# Nanobody mutations at the surface of an AAA domain-containing protein

The surface covered by the binder was a patch of loops, helices and a little strand on an AAA domain-containing protein from Gammaproteobacteria. The binder was a 117-residue nanobody. All structures, and every gain, loss or neutral effect described here, were computational estimates rather than measurements.

Target sequence: MRVWAVANQKGGVGKTTSSIALAGLLAEAGKRVVVVDLDPHGSMTSYFGYDPDSLEHSSYDLFLHKGNVPQDLPGQLLLGTSHERISLLPSSTALATLERQSPGQSGLGLVIAKSLAQLWQDFDYAVIDSPRCSGC

Starting nanobody: EVQLVESGGGLVQPGGSLRLSCVGSGRTLRRYDMGWYRQAPGQEPEFLARIAVSGRTTYADSVKGRFTISRDLAKSTVYLQMDYLKPEDTAVYYCNAYNRYSGAEAWGQGTQVTVSS

Structure prediction before any mutation:
């Protein structure tokens, strides 16, 4: 599985649109894609028709285990989309608490890496919609 | 809970094709692994195919290359395309839904497929 992350250091629009477009191109090429929404605004999650304020379970859950991602949790959090080859790990507004509590904490990337390692048989690509970088 | 309704069964000639459908209630299939099983009289149930939430498919060796599982999550529907049917494929076909998060499982009531000349 190959992992692509899209980040916008200038805080402009286009980050989520670029991530969705990339996932769409990969899926049209026959690739299985997981899109990972880590932005507390949940624009990618909303694009696929889910409300990031009302989901019972989301990518936030991956961070609740002190860096130890439980077996099968990433697979349990997946949502299908209207595109048969695109699955979503949805955002939650609760993700904003991680940024305030631990700004620049390097362990957050490790949680995502461990989570994607559990999904390697299911997907060819992961496309990550990262949180906005304020003050960059 | 999830309710599943199969359709598309019937009588077909050897070498023929059928497409089974399984419609689930609401948008609930988006978190469910979906599968097809069959049972012939006097036999144990046989796993045929599964499509995970991720879209990854798994097939039993007995049907690989002849059967294709697919889905349309917007319609809450899962399909089983069955090609090159043989008399041994005669059975009641069941749709299954499994939620990996909760462990919840649901079954349809089945649809009869008969392969005979």
């Amino acid at each position: 599985m190959r992992v692509w992350a899209v980040a916008n250091q200038k805080g402009g629009v286009g980050k989520t649109t670029s991530s969705i477009a990339l996932a769409g191109l990969l899926a049209e090429a026959g690739k299985r894609v997981v899109v990972v929404d880590l932005d507390p605004h949940g624009s990618m999650t909303s694009y696929f028709g889910y409300d990031p304020d009302s989901l019972e379970h989301s990518s936030y859950d991956l961070f609740l285990h002190k860096g130890n991602v439980p077996q099968d949790l990433p697979g349990q959090l997946l949502l299908g989309t209207s595109h048969e080859r695109i699955s979503l790990l949805p955002s939650s507004t609760a993700l904003a608490t991680l940024e305030r509590q631990s700004p620049g904490q390097s362990g957050l990337g490790l949680v995502i890496a461990k989570s994607l390692a559990q999904l390697w048989q299911d997907f060819d690509y992961a496309v990550i919609d990262s949180p906005r970088c304020s003050g960059c | 809970e999830v309710q599943l309704v199969e359709s598309g069964g019937g009588l077909v000639q050897p070498g023929g094709s059928l497409r089974l459908s399984c419609v689930g209630s609401g948008r609930t299939l988006r978190r469910y692994d979906m599968g097809w099983y069959r049972q012939a009289p006097g036999q144990e149930p046989e796993f045929l195919a599964r499509i995970a939430v991720s879209g990854r498919t798994t097939y039993a060796d007995s049907v690989k290359g002849r059967f294709t599982i697919s889905r349309d999550l917007a319609k809450s529907t899962v399909y089983l395309q069955m090609d090159y049917l043989k008399p041994e494929d005669t059975a009641v076909y069941y749709c299954n839904a499994y939620n990996r998060y909760s462990g919840a499982e649901a079954w349809g009531q089945g649809t009869q497929v008969t392969v005979s000349s």

Residues were numbered sequentially along each chain, without an antibody numbering scheme. Each candidate was made by mutating the best nanobody so far, called the reference, and was compared with it.

## The CDR2 region

With p.Ser54Thr, the modelled interface deteriorated. Neither the starting nanobody nor this candidate could be placed reliably on the target, so contacts could not explain the cost of the added methyl group.

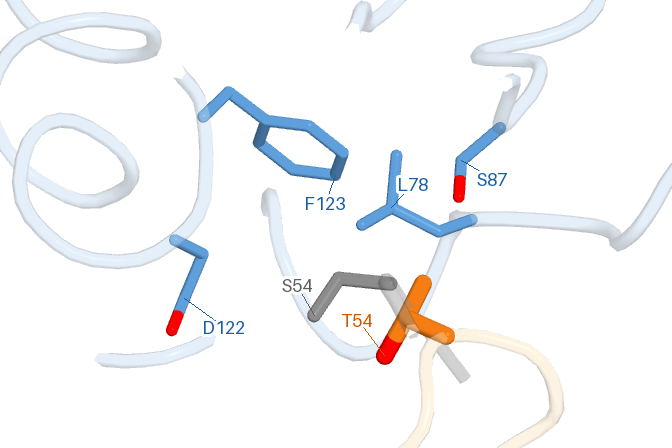
Close-up of p.Ser54Thr near target Leu78, Asp122 and Phe123, with the old side chain gray, the new one orange and target residues blue. These views use one predicted model apiece and draw its polar contacts as dashes; only those that persist from model to model count as bonds in the text.

The mutation p.Thr58Asn was predicted to be beneficial and became the reference. The nanobody now had a defined position on the target, but Asn58 made no lasting contact, suggesting an indirect effect.

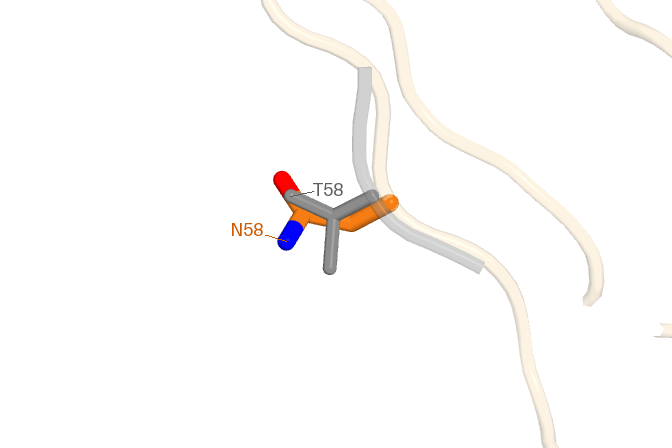
Close-up of p.Thr58Asn, with no target residue near enough to draw.

## The CDR3 and CDR1 loops

In CDR3, p.Asn99Arg was predicted to diminish binding sharply. Asn99 had no stable target partner, and the arginine candidate had no dependable placement, leaving the cause unclear.

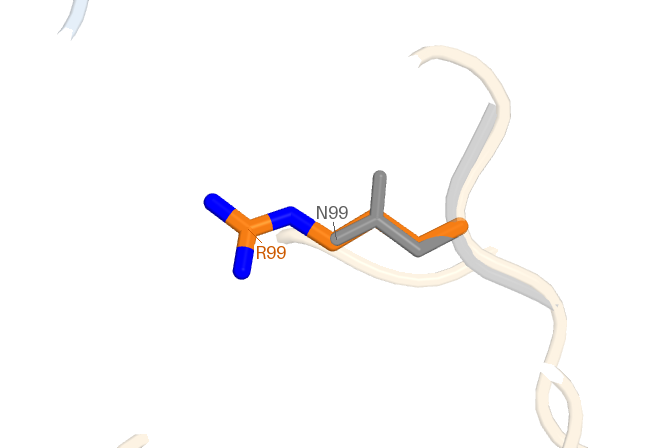
Close-up of p.Asn99Arg laid onto the reference pose, with no target residue near enough to draw.

The CDR1 pair p.Arg30Asp + p.Arg31Ile made the modelled interface much worse. Arg30 had rested against target Tyr50 and formed a backbone hydrogen bond with target Gly80, while Arg31 had lain against target Leu79. The candidate could not be positioned reliably, perhaps because shorter side chains no longer reached this surface.

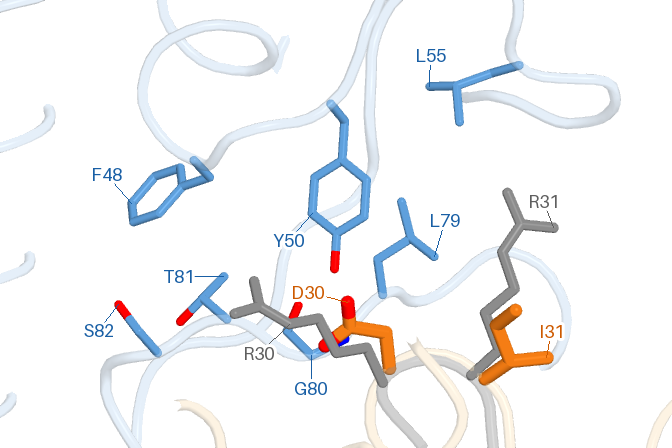
Close-up of p.Arg30Asp + p.Arg31Ile laid onto the reference pose, near target Tyr50, Leu79 and Gly80.

## CDR2 and the neighbouring loops

The combination p.Ser54Trp + p.Arg100Tyr was predicted to be deleterious. Ser54 had touched target Asp122 and Phe123, and Arg100 in CDR3 had touched target Gly75. With aromatic rings at both positions, the placement became uncertain, and neither mutation could be singled out.

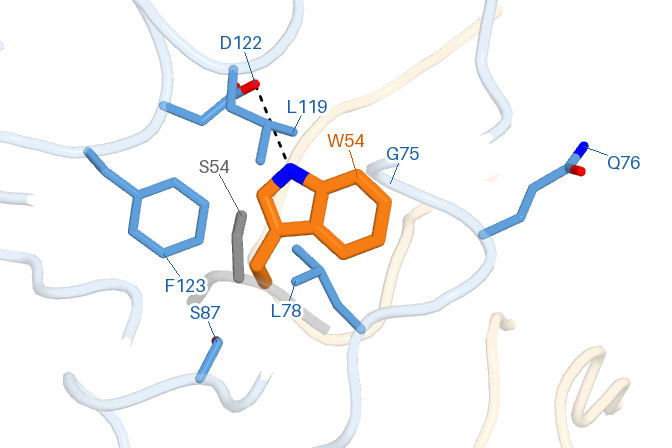
Close-up of p.Ser54Trp near target Leu78, Asp122 and Phe123.

In CDR2, p.Ala52Arg was predicted to be essentially neutral and was not retained. Neither alanine nor arginine held a target contact, so the added charge apparently found no partner.

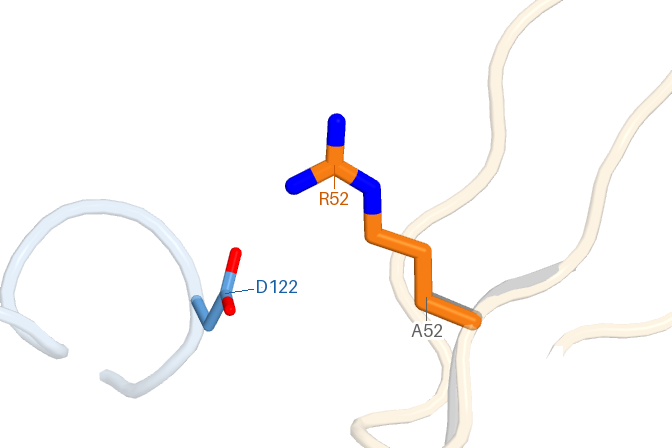
Close-up of p.Ala52Arg with target Asp122.

Introducing p.Ser54Tyr was predicted to diminish binding. Serine's fit against target Asp122 and Phe123 gave way to an unresolved binding position, suggesting that this reference did not readily accommodate a ring there.

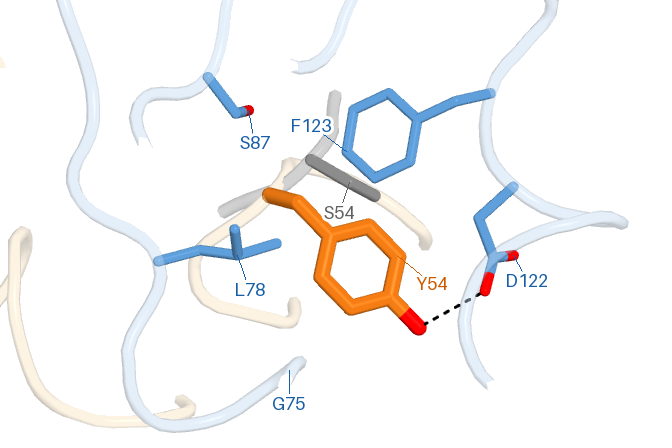
Close-up of p.Ser54Tyr near target Leu78, Asp122 and Phe123.

With p.Leu29Val + p.Ser54Phe, the modelled interface deteriorated markedly, and the placement was again unreliable. The result resembled those of the other rings at position 54, although Leu29, which had no persistent target contact, might have helped shape CDR1.

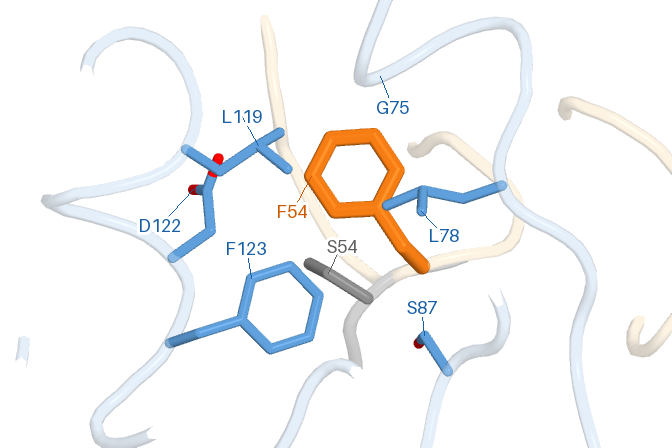
Close-up of p.Ser54Phe near target Leu78, Leu119 and Phe123.

## CDR3 at target His57 and CDR2 at target Phe123

The pair p.Asn99Arg + p.Tyr101Ile was predicted to boost binding and became the reference. Ile101 kept tyrosine's packing against target His57 and Gln76 but lost the hydrogen bond to His57, while Arg99 had no regular partner. Elsewhere, binder Ser54 gained a hydrogen bond to target Asp122, and binder Arg31 drew back from target Leu79. Since Arg99 alone had been unfavorable, the smaller residue at 101 may have let the loops settle differently.

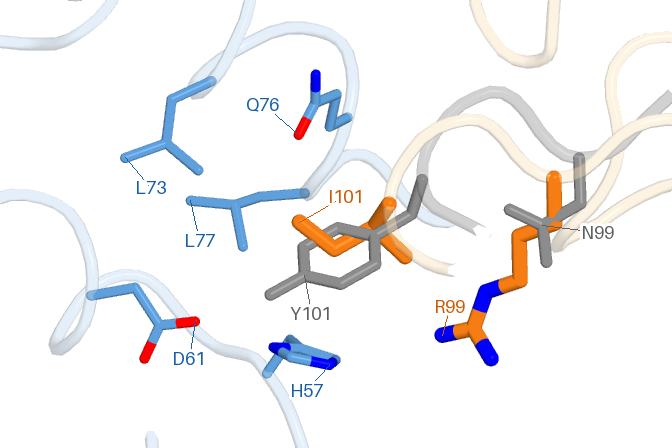
Close-up of p.Tyr101Ile + p.Asn99Arg with target His57, Gln76 and Leu77.

On this reference, p.Ser54Tyr improved the modelled interface and was carried forward. Tyrosine gave up serine's hydrogen bond to target Asp122 but still lay against Asp122 and Phe123, and it also reached target Gly75 and Leu78. Covering more nonpolar surface probably outweighed the lost bond. The same mutation had been unfavorable earlier, so its value depended on the CDR3 sequence.

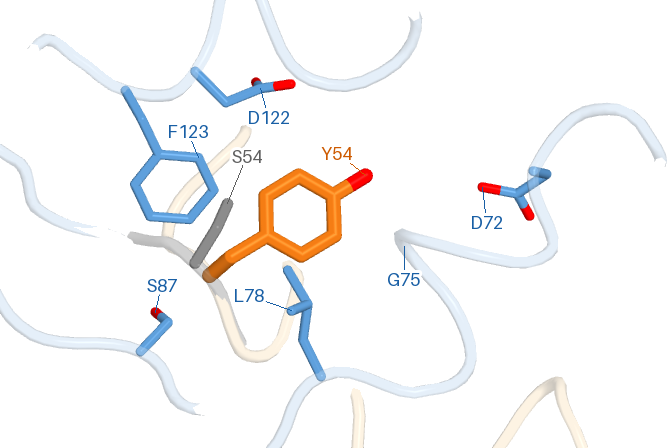
Close-up of p.Ser54Tyr with target Gly75, Leu78, Asp122 and Phe123.

The candidate p.Tyr54Ser + p.Ile101Leu was predicted to be strongly deleterious. Of tyrosine's target partners, Ser54 kept only Phe123. Leu101 kept target His57 but lost Gln76 and Leu77. Giving up the ring probably explained part of the decline, and leucine's different branching may have added to it.

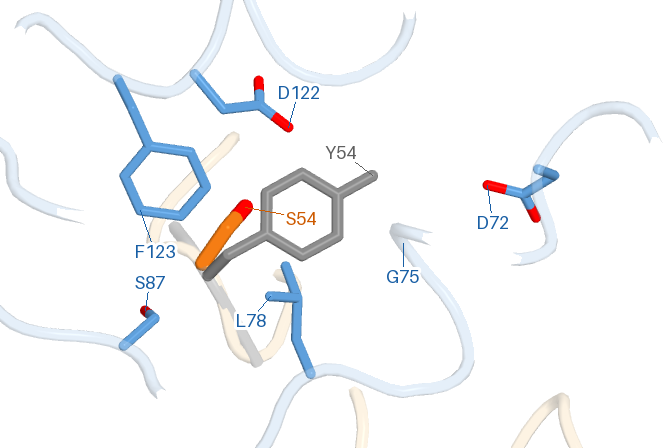
Close-up of p.Tyr54Ser with target Gly75, Leu78 and Phe123.

## The loops around target Leu79 and Asp72

With p.Arg31Ser + p.Arg99Leu, the modelled interface deteriorated severely, and the nanobody could no longer be located with confidence. Both arginines had only grazed target Leu79, with Arg31 also brushing target Tyr50 and Leu55. Such light contacts did not explain so large a loss.

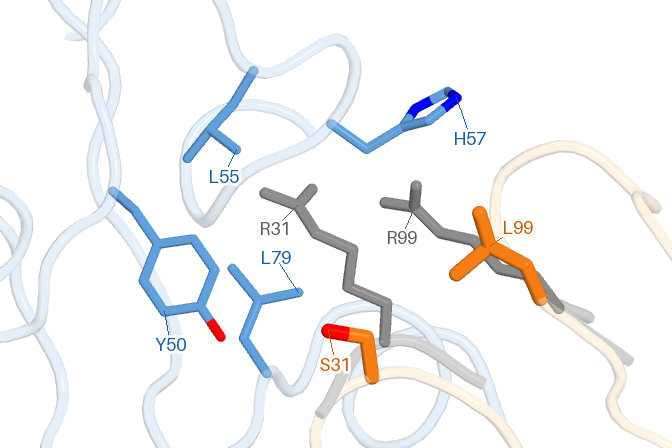
Close-up of p.Arg31Ser + p.Arg99Leu near target Tyr50, Leu55 and Leu79.

The pair p.Ala52Arg + p.Ser102Glu was predicted to boost binding substantially and became the reference. Neither original residue had held a contact. Arg52 now formed a salt bridge with target Asp72, replacing the one from binder Arg100, while Glu102 in CDR3 only skimmed target His57. Binder Arg30 also gained hydrogen bonds to target Tyr50 and the backbone of Phe48 and Gly80. The charge pairing was a plausible contributor, but Arg52 had been neutral earlier and Glu102 was never tested alone.

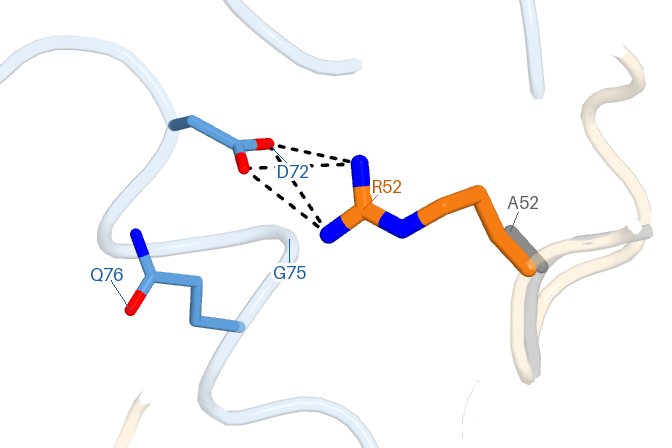
Close-up of p.Ala52Arg with target Asp72, Gly75 and Gln76.

For p.Arg52Ala + p.Ile101Leu, a large fall in binding was predicted. Leu101 preserved isoleucine's packing on target His57, Gln76 and Leu77 and the backbone-mediated hydrogen bond with His57. Ala52 could not bridge to target Asp72, and binder Arg30 lost its recently gained hydrogen bonds. The contacts pointed toward position 52, without excluding a cost from leucine.

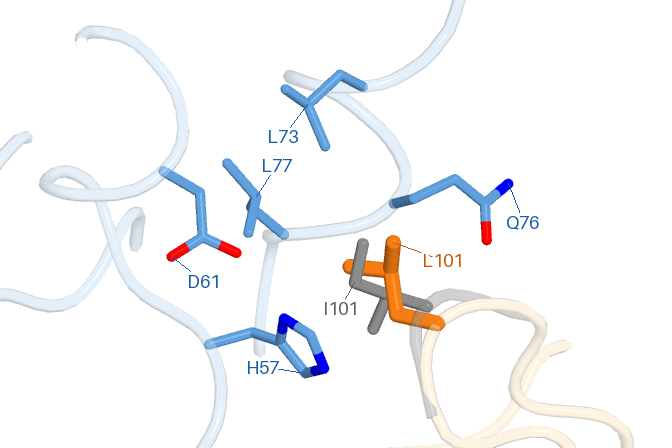
Close-up of p.Ile101Leu with target His57, Gln76 and Leu77.

## CDR2 and CDR1 across the patch

The CDR2 pair p.Arg52Leu + p.Tyr54Ile was predicted to be deleterious. Leu52 lost the salt bridge to target Asp72, which binder Arg100 took back, perhaps softening the effect. Ile54 retained target Leu78, Asp122 and Phe123 but fell short of Gly75 and Leu119, which tyrosine had reached. Binder Arg30 again lost its side-chain hydrogen bonds, suggesting that changes in CDR2 carried across the interface.

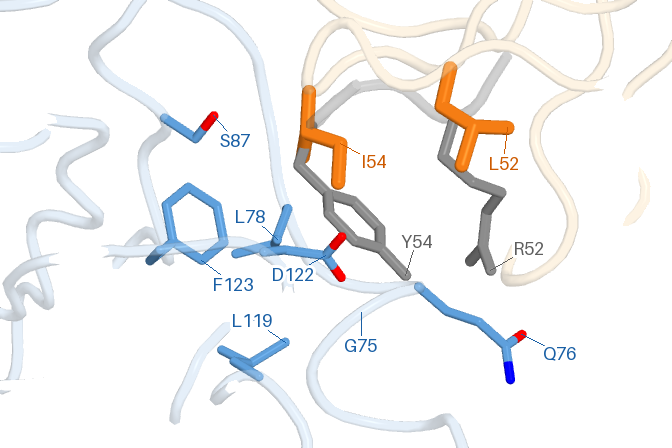
Close-up of p.Tyr54Ile + p.Arg52Leu with target Gly75, Leu78, Leu119 and Phe123.

With p.Arg30His + p.Tyr54Ile, the modelled interface deteriorated greatly. His30 kept the backbone pairing with target Gly80 and gained a hydrogen bond to the backbone of target Thr81, but lost arginine's side-chain bonds to target Phe48, Tyr50 and Gly80. Histidine probably lacked the necessary reach. Ile54 again covered less surface than tyrosine, and the salt bridge from binder Arg52 to target Asp72 disappeared.

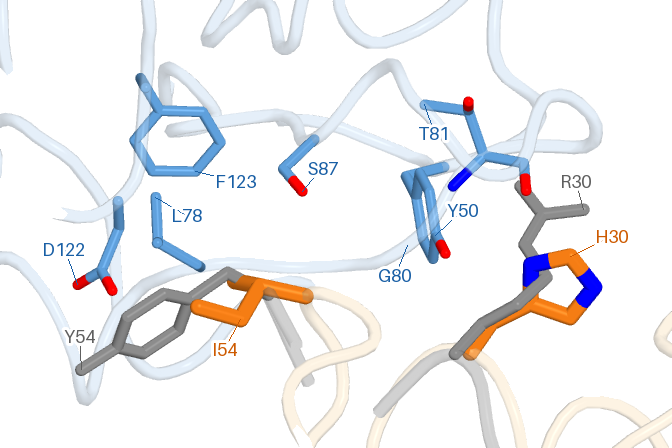
Close-up of p.Arg30His + p.Tyr54Ile with target Tyr50, Leu78, Gly80 and Phe123.

## The interface as a whole

The best design carried p.Ala52Arg + p.Ser54Tyr + p.Thr58Asn + p.Asn99Arg + p.Tyr101Ile + p.Ser102Glu. Its interface was modelled with confidence and was predicted to be far better than that of the starting nanobody.

Final nanobody: EVQLVESGGGLVQPGGSLRLSCVGSGRTLRRYDMGWYRQAPGQEPEFLARIRVYGRTNYADSVKGRFTISRDLAKSTVYLQMDYLKPEDTAVYYCNAYRRIEGAEAWGQGTQVTVSS

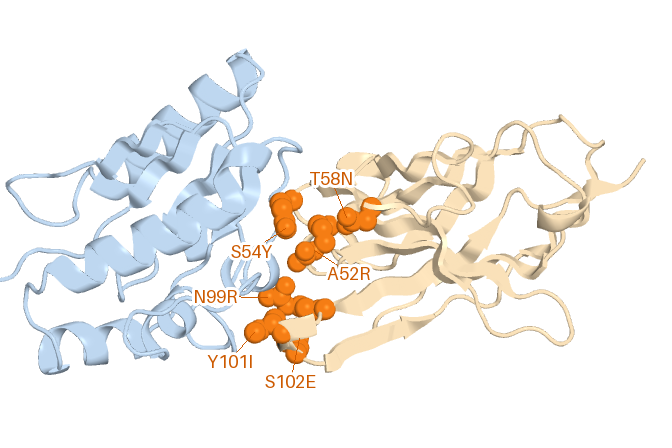
The whole final complex, with the target pale blue, the binder pale orange and side chains that differ from the start as orange spheres.

The predictions favored long hydrogen-bond donors along the target's exposed backbone. Binder Arg30 engaged target Phe48, Tyr50 and Gly80, and in the final model Arg99 bonded to the backbone of target Gln76 and Leu78. Positive side chains suited the target's acids, with binder Arg52 paired to Asp72 and Arg56 to Asp122. Tyrosine was preferred at binder position 54, spanning target Gly75, Leu78, Leu119, Asp122 and Phe123, and isoleucine at 101, against target His57, Gln76 and Leu77.

The predictions disfavored candidates that shortened Arg30 or Arg31, removed Arg52, shrank Tyr54 or put leucine at 99 or 101, although those changes were tested only in pairs. They also argued against judging a side chain apart from its neighbours, since Tyr54, Arg52 and Arg99 were each favored only in the company of other CDR3 mutations.